Reading a Designed Interface: A Minibinder Against a Resolvase Helix-Turn-Helix Domain

The target is a bacterial resolvase HTH domain-containing protein, and helix-turn-helix folds of this kind commonly bind DNA.

Target sequence: MARISKAQLIKLQKKFKTDAAIGEQFGITRQAVHQLRKKYGIESSLADNPERNAEIAKLYEDGTSGTALAKKFKLSISQTYRIINEAKKAAKKSARKKK

Starting minibinder: PPLTPVQLSDYIGRTFYQASQRLSPEAKEELDEFALPLIPRILARIASEGIEFRADAEGRRTLAELAEEEGGPEFENPDHRAEFIRALREVLLN

Computed backbone of the complex, before any changes:
Amino acid sequence: MARISKAQLIKLQKKFKTDAAIGEQFGITRQAVHQLRKKYGIESSLADNPERNAEIAKLYEDGTSGTALAKKFKLSISQTYRIINEAKKAAKKSARKKK
Amino acid sequence: PPLTPVQLSDYIGRTFYQASQRLSPEAKEELDEFALPLIPRILARIASEGIEFRADAEGRRTLAELAEEEGGPEFENPDHRAEFIRALREVLLN
């Protein structure tokens, strides 16, 4: 049970995007990876919580500031606005395809 | 017209996000430790100084100064502080 260090987990999160993908590499569960990230204080990737991300994007479009959303969802400013901007890009891309 | 408190909060948050994109990963991590509570401190300073903030050249300069004054000392690493100040100026004064 050689254990994933904080530095290793940061690198893995950048490479594999989700806790489930990281877990597959090490033969451990998604939840075990999640607990390690919480223990180390490392933010999750955007792909780890699509329902939360959709709710954040909706509330932002309805007039809630990103700073209020960061507080409500216990996210960093950087992570919150990344979620918002990715949702705007996806919506814009879908609108172009419907032309 | 001047930004409302909600609009200003969002403007500062977007500014911090854009600045963070210009930082090393380590500097971004340090900024993320205090960025959220920093925003209401900047809002309170704008309000206490009677500033009607507009997203124009004067407003951007004011925000760059206030964010440097309030945020600069929060950095423990002086190299990360310098990255932040430069990134902030690139976002706001460019």

Computed predictions, not laboratory measurements, supply both the structures and the outcomes described here. Each variant is compared with the incumbent, the best design so far, and replaces it only if it is predicted to bind better.

The site on the target combines helix residues, among them Tyr60, Gly66, Thr67, Ala70, Lys71, Ile77, Ser78, Tyr81 and Arg82, with loop residues such as Ser65 and Ser76. It offers hydroxyl groups, two aromatic rings, a small greasy patch and positive charge. The binder meets it with its first two helices. On helix 1, Ser9, Asp10, Arg14, Tyr17 and Ser20 face the target; on helix 2, Lys28, Asp32, Leu36 and Ile39 do.

The first variant carries two substitutions, S20N on helix 1 and D32E on helix 2. Together they are expected to reduce affinity. Binder Ser20 and Asp32 both hydrogen-bond to the target's Ser78, and Asn20 and Glu32 keep those bonds. What disappears is the contact of residue 32 with the target's Ser76. The longer acid may fit less neatly, but the pair cannot be separated.

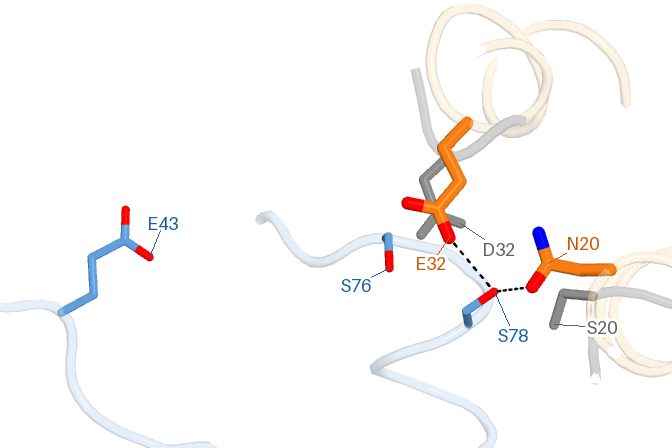
S20N and D32E, with old side chains in gray, new ones in orange and the target's Glu43, Ser76 and Ser78 in blue. Each close-up shows one of several predicted models, with close polar atoms joined by dashes; a bond that most other predictions lack is treated as absent in the text.

Next comes K28P, on helix 2. This variant is predicted to bind far worse. Lys28 sits near the target's Arg82, a like-charge pairing that looks unfavorable, yet removing it does not help. Pro28 touches Arg82 and its backbone hydrogen-bonds to the target's Ser78, but the whole pose shifts and binder Leu36 loses the target's Ala70. Proline generally disrupts helices, which probably matters here.

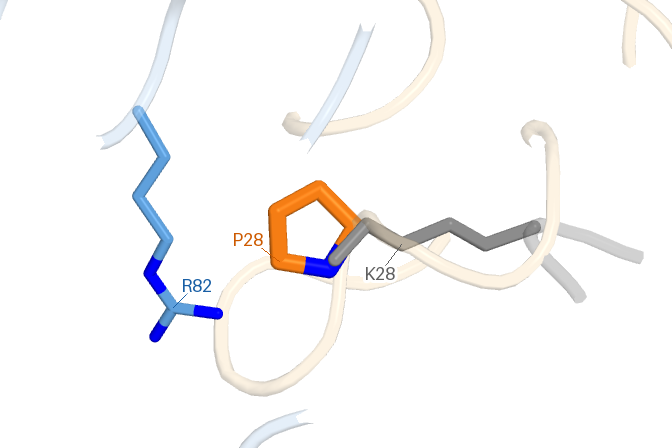
K28P near the target's Arg82, with the old binder laid onto the new pose.

The following variant pairs D10N with S20E, both on helix 1. It is expected to reduce affinity greatly, and the model no longer settles on a trustworthy placement. In the incumbent, the side chain of Asp10 hydrogen-bonds to the target's Tyr60, Tyr81 and the backbone of Gly66, while its own backbone also bonds to Tyr81. Asparagine is similar in size but lacks the negative charge, a plausible weakness, though S20E may share the blame.

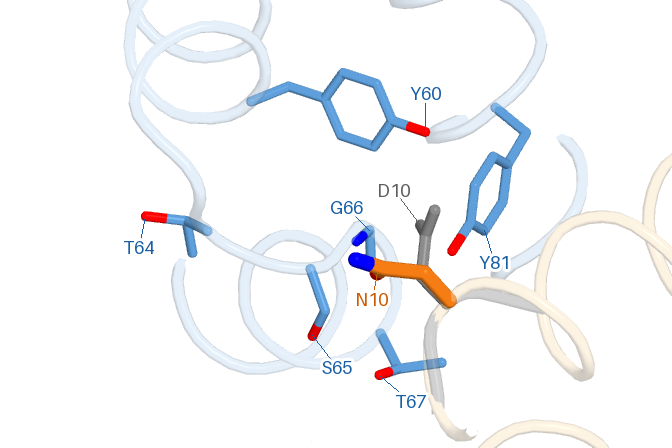
D10N laid onto the earlier design's pose, among the target's Tyr60, Thr64, Ser65, Gly66, Thr67 and Tyr81.

D10Y arrives together with I39V on helix 2. The combination is predicted to be severely harmful, again without a dependable pose. Tyr10 replaces a compact acid with a bulky, uncharged ring, while Val39 is only a slightly trimmed version of an isoleucine that rests on the target's Thr67 and Ile77. The size of the first change makes it the likelier culprit, but this variant alone cannot show it.

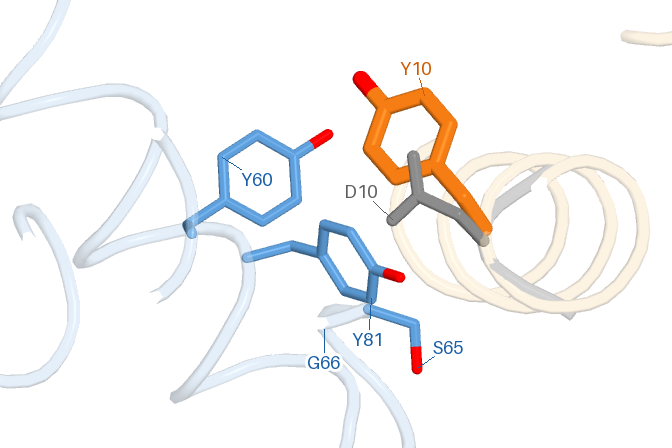
D10Y laid onto the earlier design's pose, near the target's Tyr60, Ser65, Gly66 and Tyr81.

F16M and L36T alter one residue on each contacting helix. The variant is predicted to bind worse. Residue 16 lies at the edge of the interface, making only slight contact with the target's Ile77 before and after. Leu36 covers Ala70, Lys71 and Ile77; Thr36 keeps only Lys71. The smaller, more polar side chain probably gives up useful greasy contact, although F16M could contribute, as could the loss of binder Ser9's hydrogen bond to Thr67.

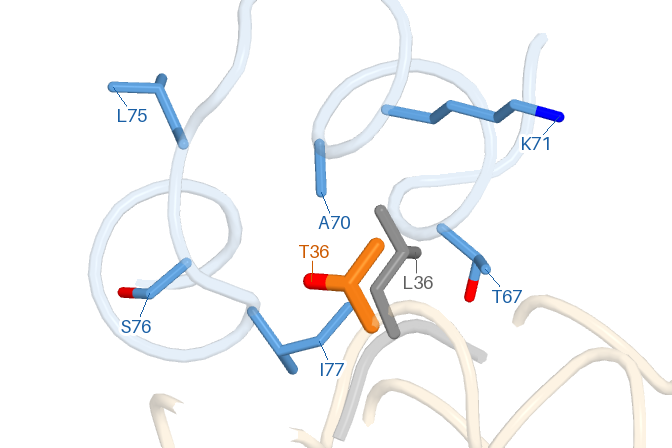
L36T beside the target's Thr67, Ala70, Lys71, Leu75, Ser76 and Ile77.

R14Q, on helix 1, is tested alone. It is predicted to be harmless, with affinity about the same, so the incumbent stays. Gln14 still lies against the target's Tyr81 and adds a hydrogen bond to Asn85. Elsewhere, the backbone bond from binder Asp10 to Tyr81 and the contact of Ile39 with Thr67 are lost. Gains and losses may roughly cancel.

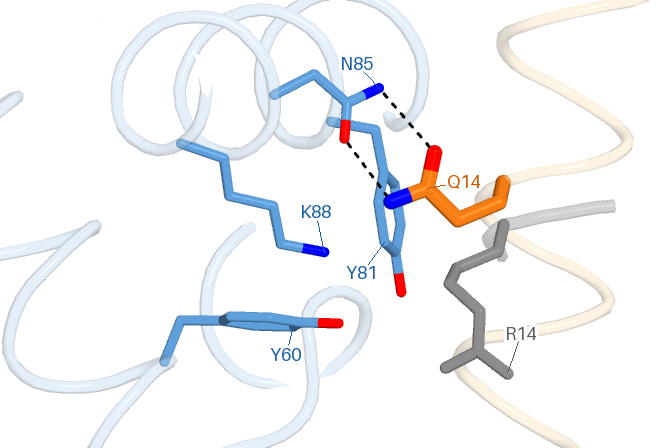
R14Q near the target's Tyr60, Tyr81, Asn85 and Lys88.

P40D, on helix 2, is combined with R81F on helix 4. The variant is expected to enhance affinity, and it becomes the incumbent. Pro40 has no steady contact with the target, whereas Asp40 forms a salt bridge with the target's Lys71, a natural match of opposite charges. Binder residue 81 touches nothing on the target in either form. The salt bridge is the visible gain, but R81F may also play a part.

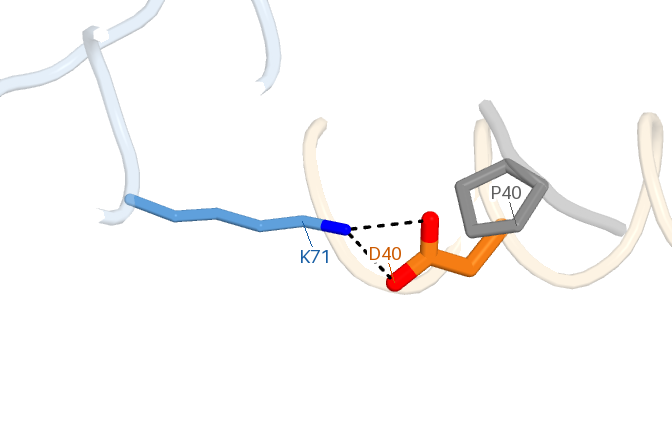
P40D and the target's Lys71.

On this new incumbent, D10Y is tried without a companion. It is predicted to bind far worse, and the pose again becomes unreliable. Asp10 now also rests on the target's Ser65, in addition to its bonds with Tyr60, Tyr81 and Gly66. With no second substitution to blame, the harm belongs to the change at residue 10. A large, neutral ring appears unable to stand in for a small charged group.

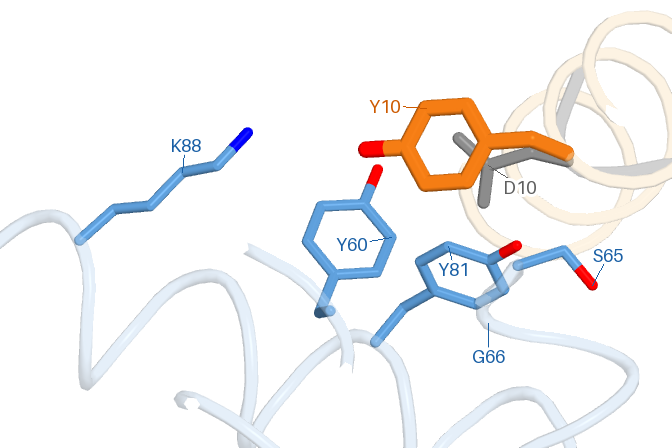
D10Y laid onto the earlier design's pose, with the target's Tyr60, Ser65, Gly66, Tyr81 and Lys88.

D10Y appears once more, now with I39T. This variant, too, is expected to reduce affinity greatly, with no dependable pose. Threonine is more polar than the isoleucine that covers the target's Thr67 and Ile77, so it might cost something. But D10Y is already strongly harmful alone, so this result says little about I39T.

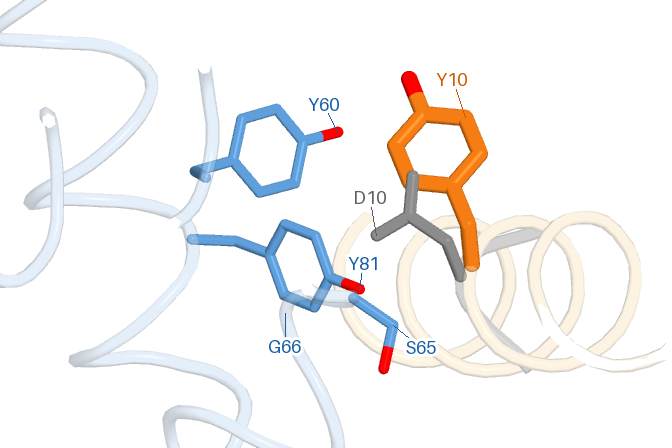
D10Y laid onto the earlier design's pose, around the target's Tyr60, Ser65, Gly66 and Tyr81.

L66F changes a residue on helix 3, away from the target. It is predicted to be helpful, and the variant becomes the new incumbent. Neither Leu66 nor Phe66 makes a steady contact with the target, so the contacts do not explain the gain. An effect within the binder itself is possible, but nothing here demonstrates it.

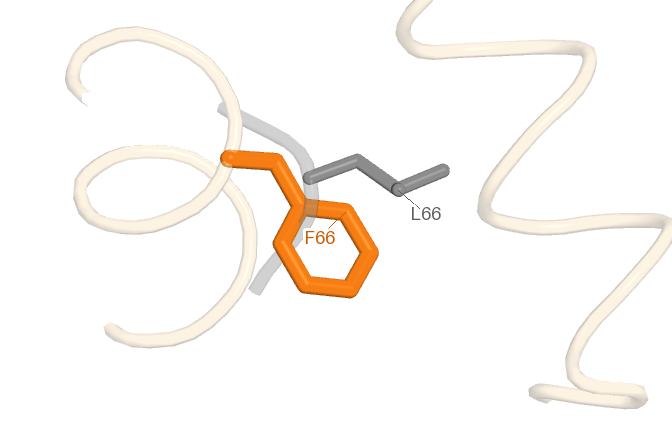
L66F on the binder's helix 3, with no target residue close enough to be drawn.

Y17I returns to helix 1. The variant is predicted to bind far worse. Tyr17 spreads across the target's Ser78, Tyr81 and Arg82; Ile17 reaches Ile77 and Tyr81 instead. Binder Leu36 and Ile39 both lose their contact with Ile77. Isoleucine is greasy but smaller and not aromatic, so it probably cannot cover the same surface.

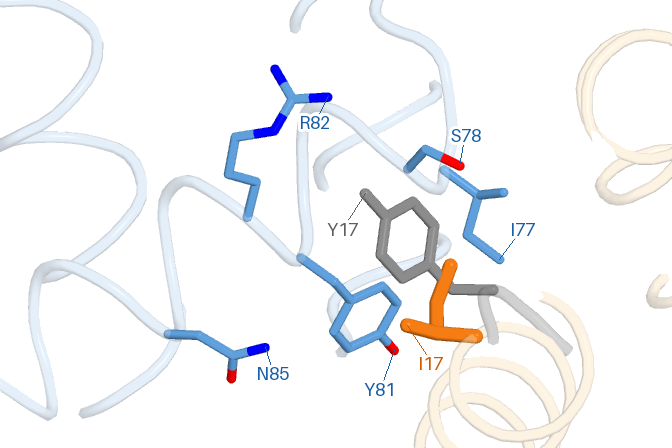
Y17I near the target's Ile77, Ser78, Tyr81, Arg82 and Asn85.

D10Q keeps a polar side chain at residue 10. It is nevertheless expected to reduce affinity greatly, and confidence in the pose is lost. Glutamine can form hydrogen bonds, but it is longer than aspartate and carries no charge. Polarity alone therefore seems insufficient to replace Asp10 beside the target's Tyr60, Gly66 and Tyr81.

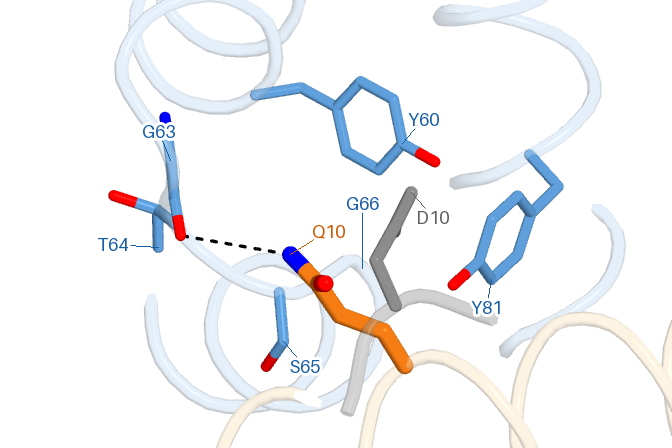
D10Q laid onto the earlier design's pose, with the target's Tyr60, Gly63, Thr64, Ser65, Gly66 and Tyr81.

G13M and Y17D come as a pair on helix 1. They are predicted to be severely harmful together, with no reliable pose. Gly13 lies close to the target's Thr67, Ile77 and Tyr81 while making only light contact, so methionine adds bulk in a tight place. Y17D also removes a broad aromatic side chain. Either change could do damage, and the pair does not divide the blame.

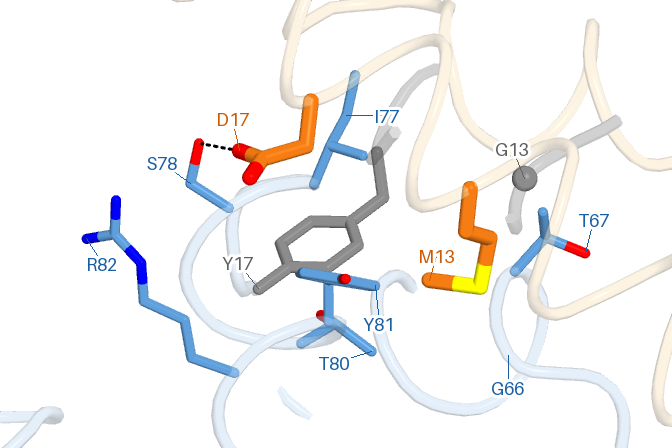
G13M and Y17D among the target's Gly66, Thr67, Ile77, Ser78, Thr80, Tyr81 and Arg82.

S9I swaps a small polar residue on helix 1 for a greasy one. This variant is predicted to bind far worse. Ser9 hydrogen-bonds to the target's Thr67. Ile9 touches Ser65 and Thr67, and its backbone bonds to Thr67, but its side chain cannot hydrogen-bond. Added greasy contact apparently does not repay that loss beside polar neighbors.

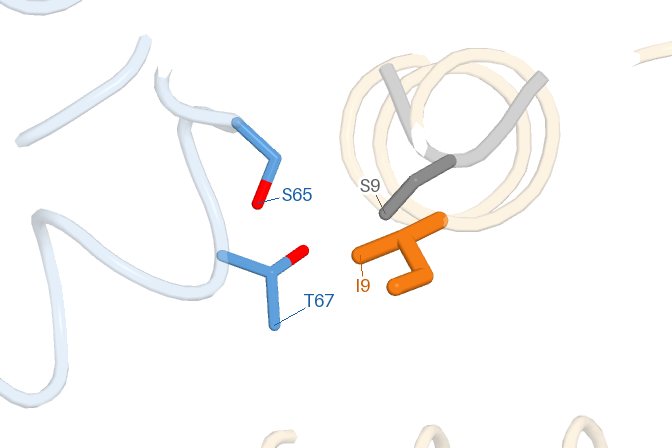
S9I beside the target's Ser65 and Thr67.

G13N tests residue 13 by itself. It is expected to reduce affinity greatly, and the pose can no longer be trusted. Asparagine is smaller than methionine and polar, yet it still adds a side chain where glycine has none. Space near the target's Thr67, Ile77 and Tyr81 is the likely limit.

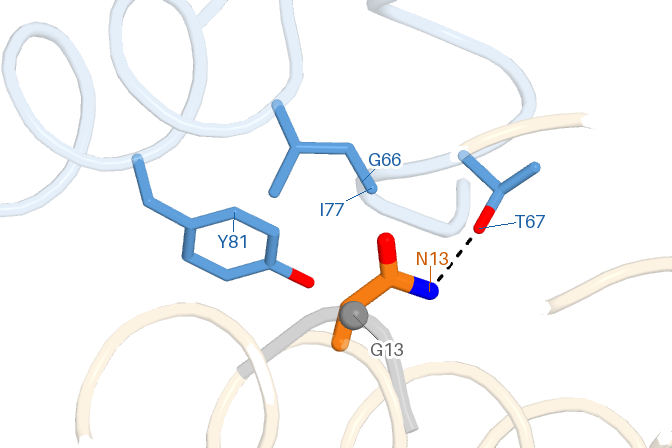
G13N near the target's Gly66, Thr67, Ile77 and Tyr81.

I39L rearranges a greasy side chain without changing its size much. The variant is predicted to bind worse. Ile39 covers the target's Thr67 and Ile77, while Leu39 keeps only Thr67. Binder Phe16 picks up contact with Ile77, but not enough to compensate in the prediction. The difference in side-chain shape probably matters.

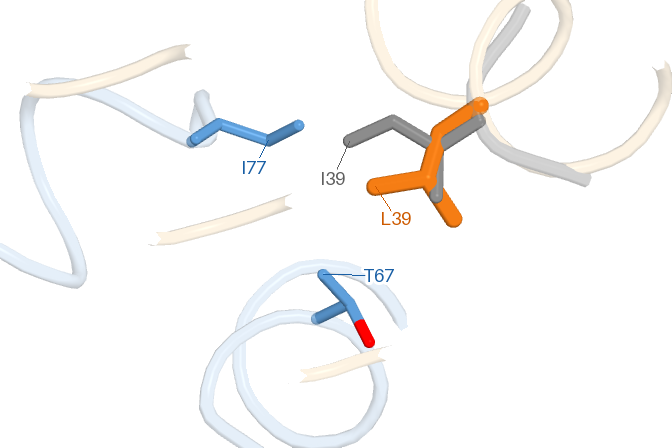
I39L with the target's Thr67 and Ile77.

S9N is joined by D40A on helix 2. Together they are expected to reduce affinity greatly. Asn9 retains the hydrogen bond to the target's Thr67 and adds contact with Ser65, whereas Ala40 loses the salt bridge to Lys71. Losing that charge pairing is a plausible cost, but the larger side chain at residue 9 may also be harmful.

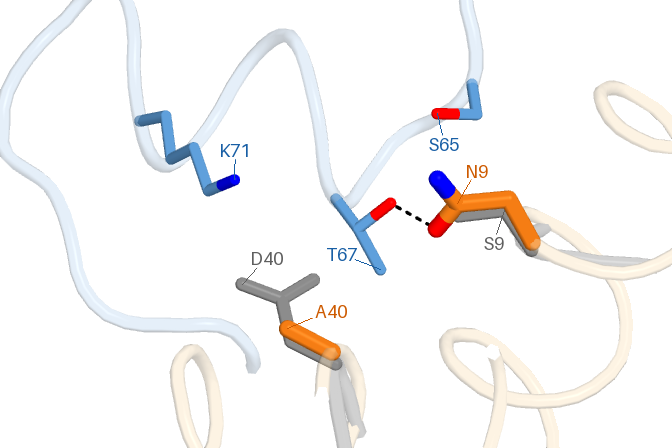
S9N and D40A near the target's Ser65, Thr67 and Lys71.

Y17F and K28Y change one residue on each contacting helix. The variant is predicted to be harmful, though less drastically than several others. Phe17 keeps the target's Ser78 and Tyr81 but loses Arg82. Tyr28 touches Lys15 and Ser78 and hydrogen-bonds to Ser76, while binder Asp32 loses its contacts with Ser76 and Ser78. The new contacts may come at the expense of Asp32's, and the two substitutions remain entangled.

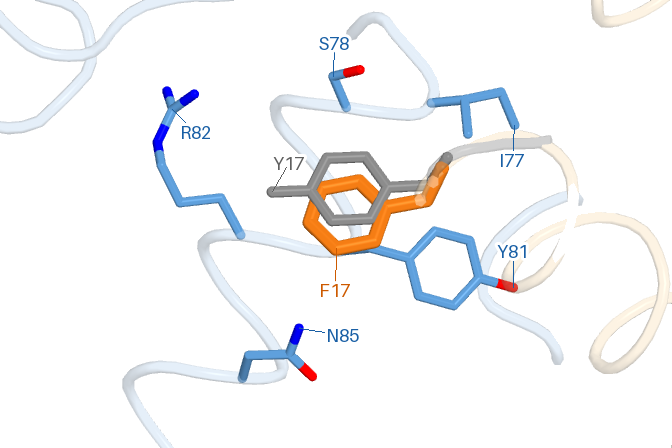
Y17F with the old binder laid onto the new pose, near the target's Ile77, Ser78, Tyr81, Arg82 and Asn85.

D10T places a small hydroxyl-bearing side chain at residue 10. It is predicted to bind far worse, again without a dependable pose. Threonine is compact and polar, but it is uncharged. Like the other replacements here, it lacks aspartate's negative charge, which is probably central to this position.

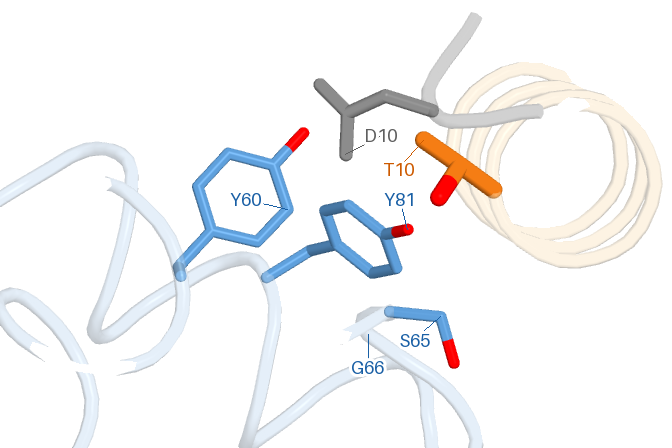
D10T laid onto the earlier design's pose, with the target's Tyr60, Ser65, Gly66 and Tyr81.

The best design is therefore the incumbent carrying P40D, R81F and L66F, and it is predicted to bind far better than the starting minibinder.

Final design: PPLTPVQLSDYIGRTFYQASQRLSPEAKEELDEFALPLIDRILARIASEGIEFRADAEGRRTLAEFAEEEGGPEFENPDHFAEFIRALREVLLN

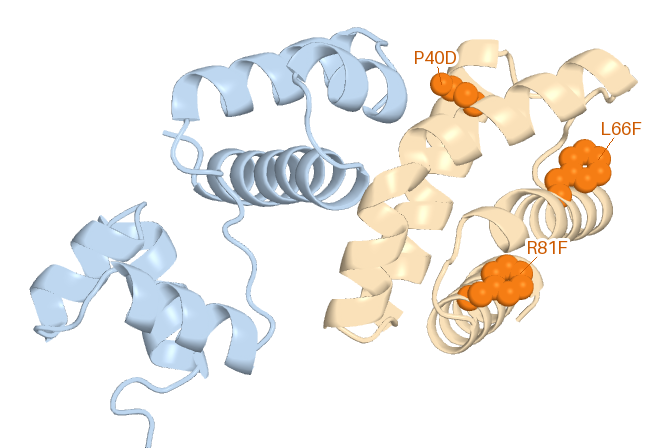
The whole final complex, with the target in pale blue, the binder in pale orange and the side chains that differ from the start as orange spheres.

What this target wants, according to the predictions, is a compact acid at binder residue 10, facing Tyr60, Gly66 and Tyr81. Tyrosine, glutamine and threonine each fail there alone, and asparagine fails alongside S20E. Nearby, residue 13 favors glycine, since even asparagine is too much. Residue 9 favors small, polar serine over isoleucine; asparagine is doubtful, having been tested only with D40A.

Residue 17 favors a broad aromatic side chain over Ser78, Tyr81 and Arg82. Isoleucine is strongly disfavored, while the cost of losing tyrosine's hydroxyl is unresolved because Y17F came with K28Y. On helix 2, the predictions favor isoleucine over leucine at residue 39, and probably a greasy leucine at residue 36 against Ala70, Lys71 and Ile77. Aspartate at residue 32 suits Ser76 and Ser78, though its comparison with glutamate is clouded by S20N. An acid at residue 40 is a promising partner for Lys71, with the same caution about paired changes.

Residue 14 is more forgiving, as glutamine does about as well as arginine. Proline at residue 28 is best avoided. Finally, L66F is a reminder that a substitution away from the interface can be predicted to help even when the contacts offer no reason.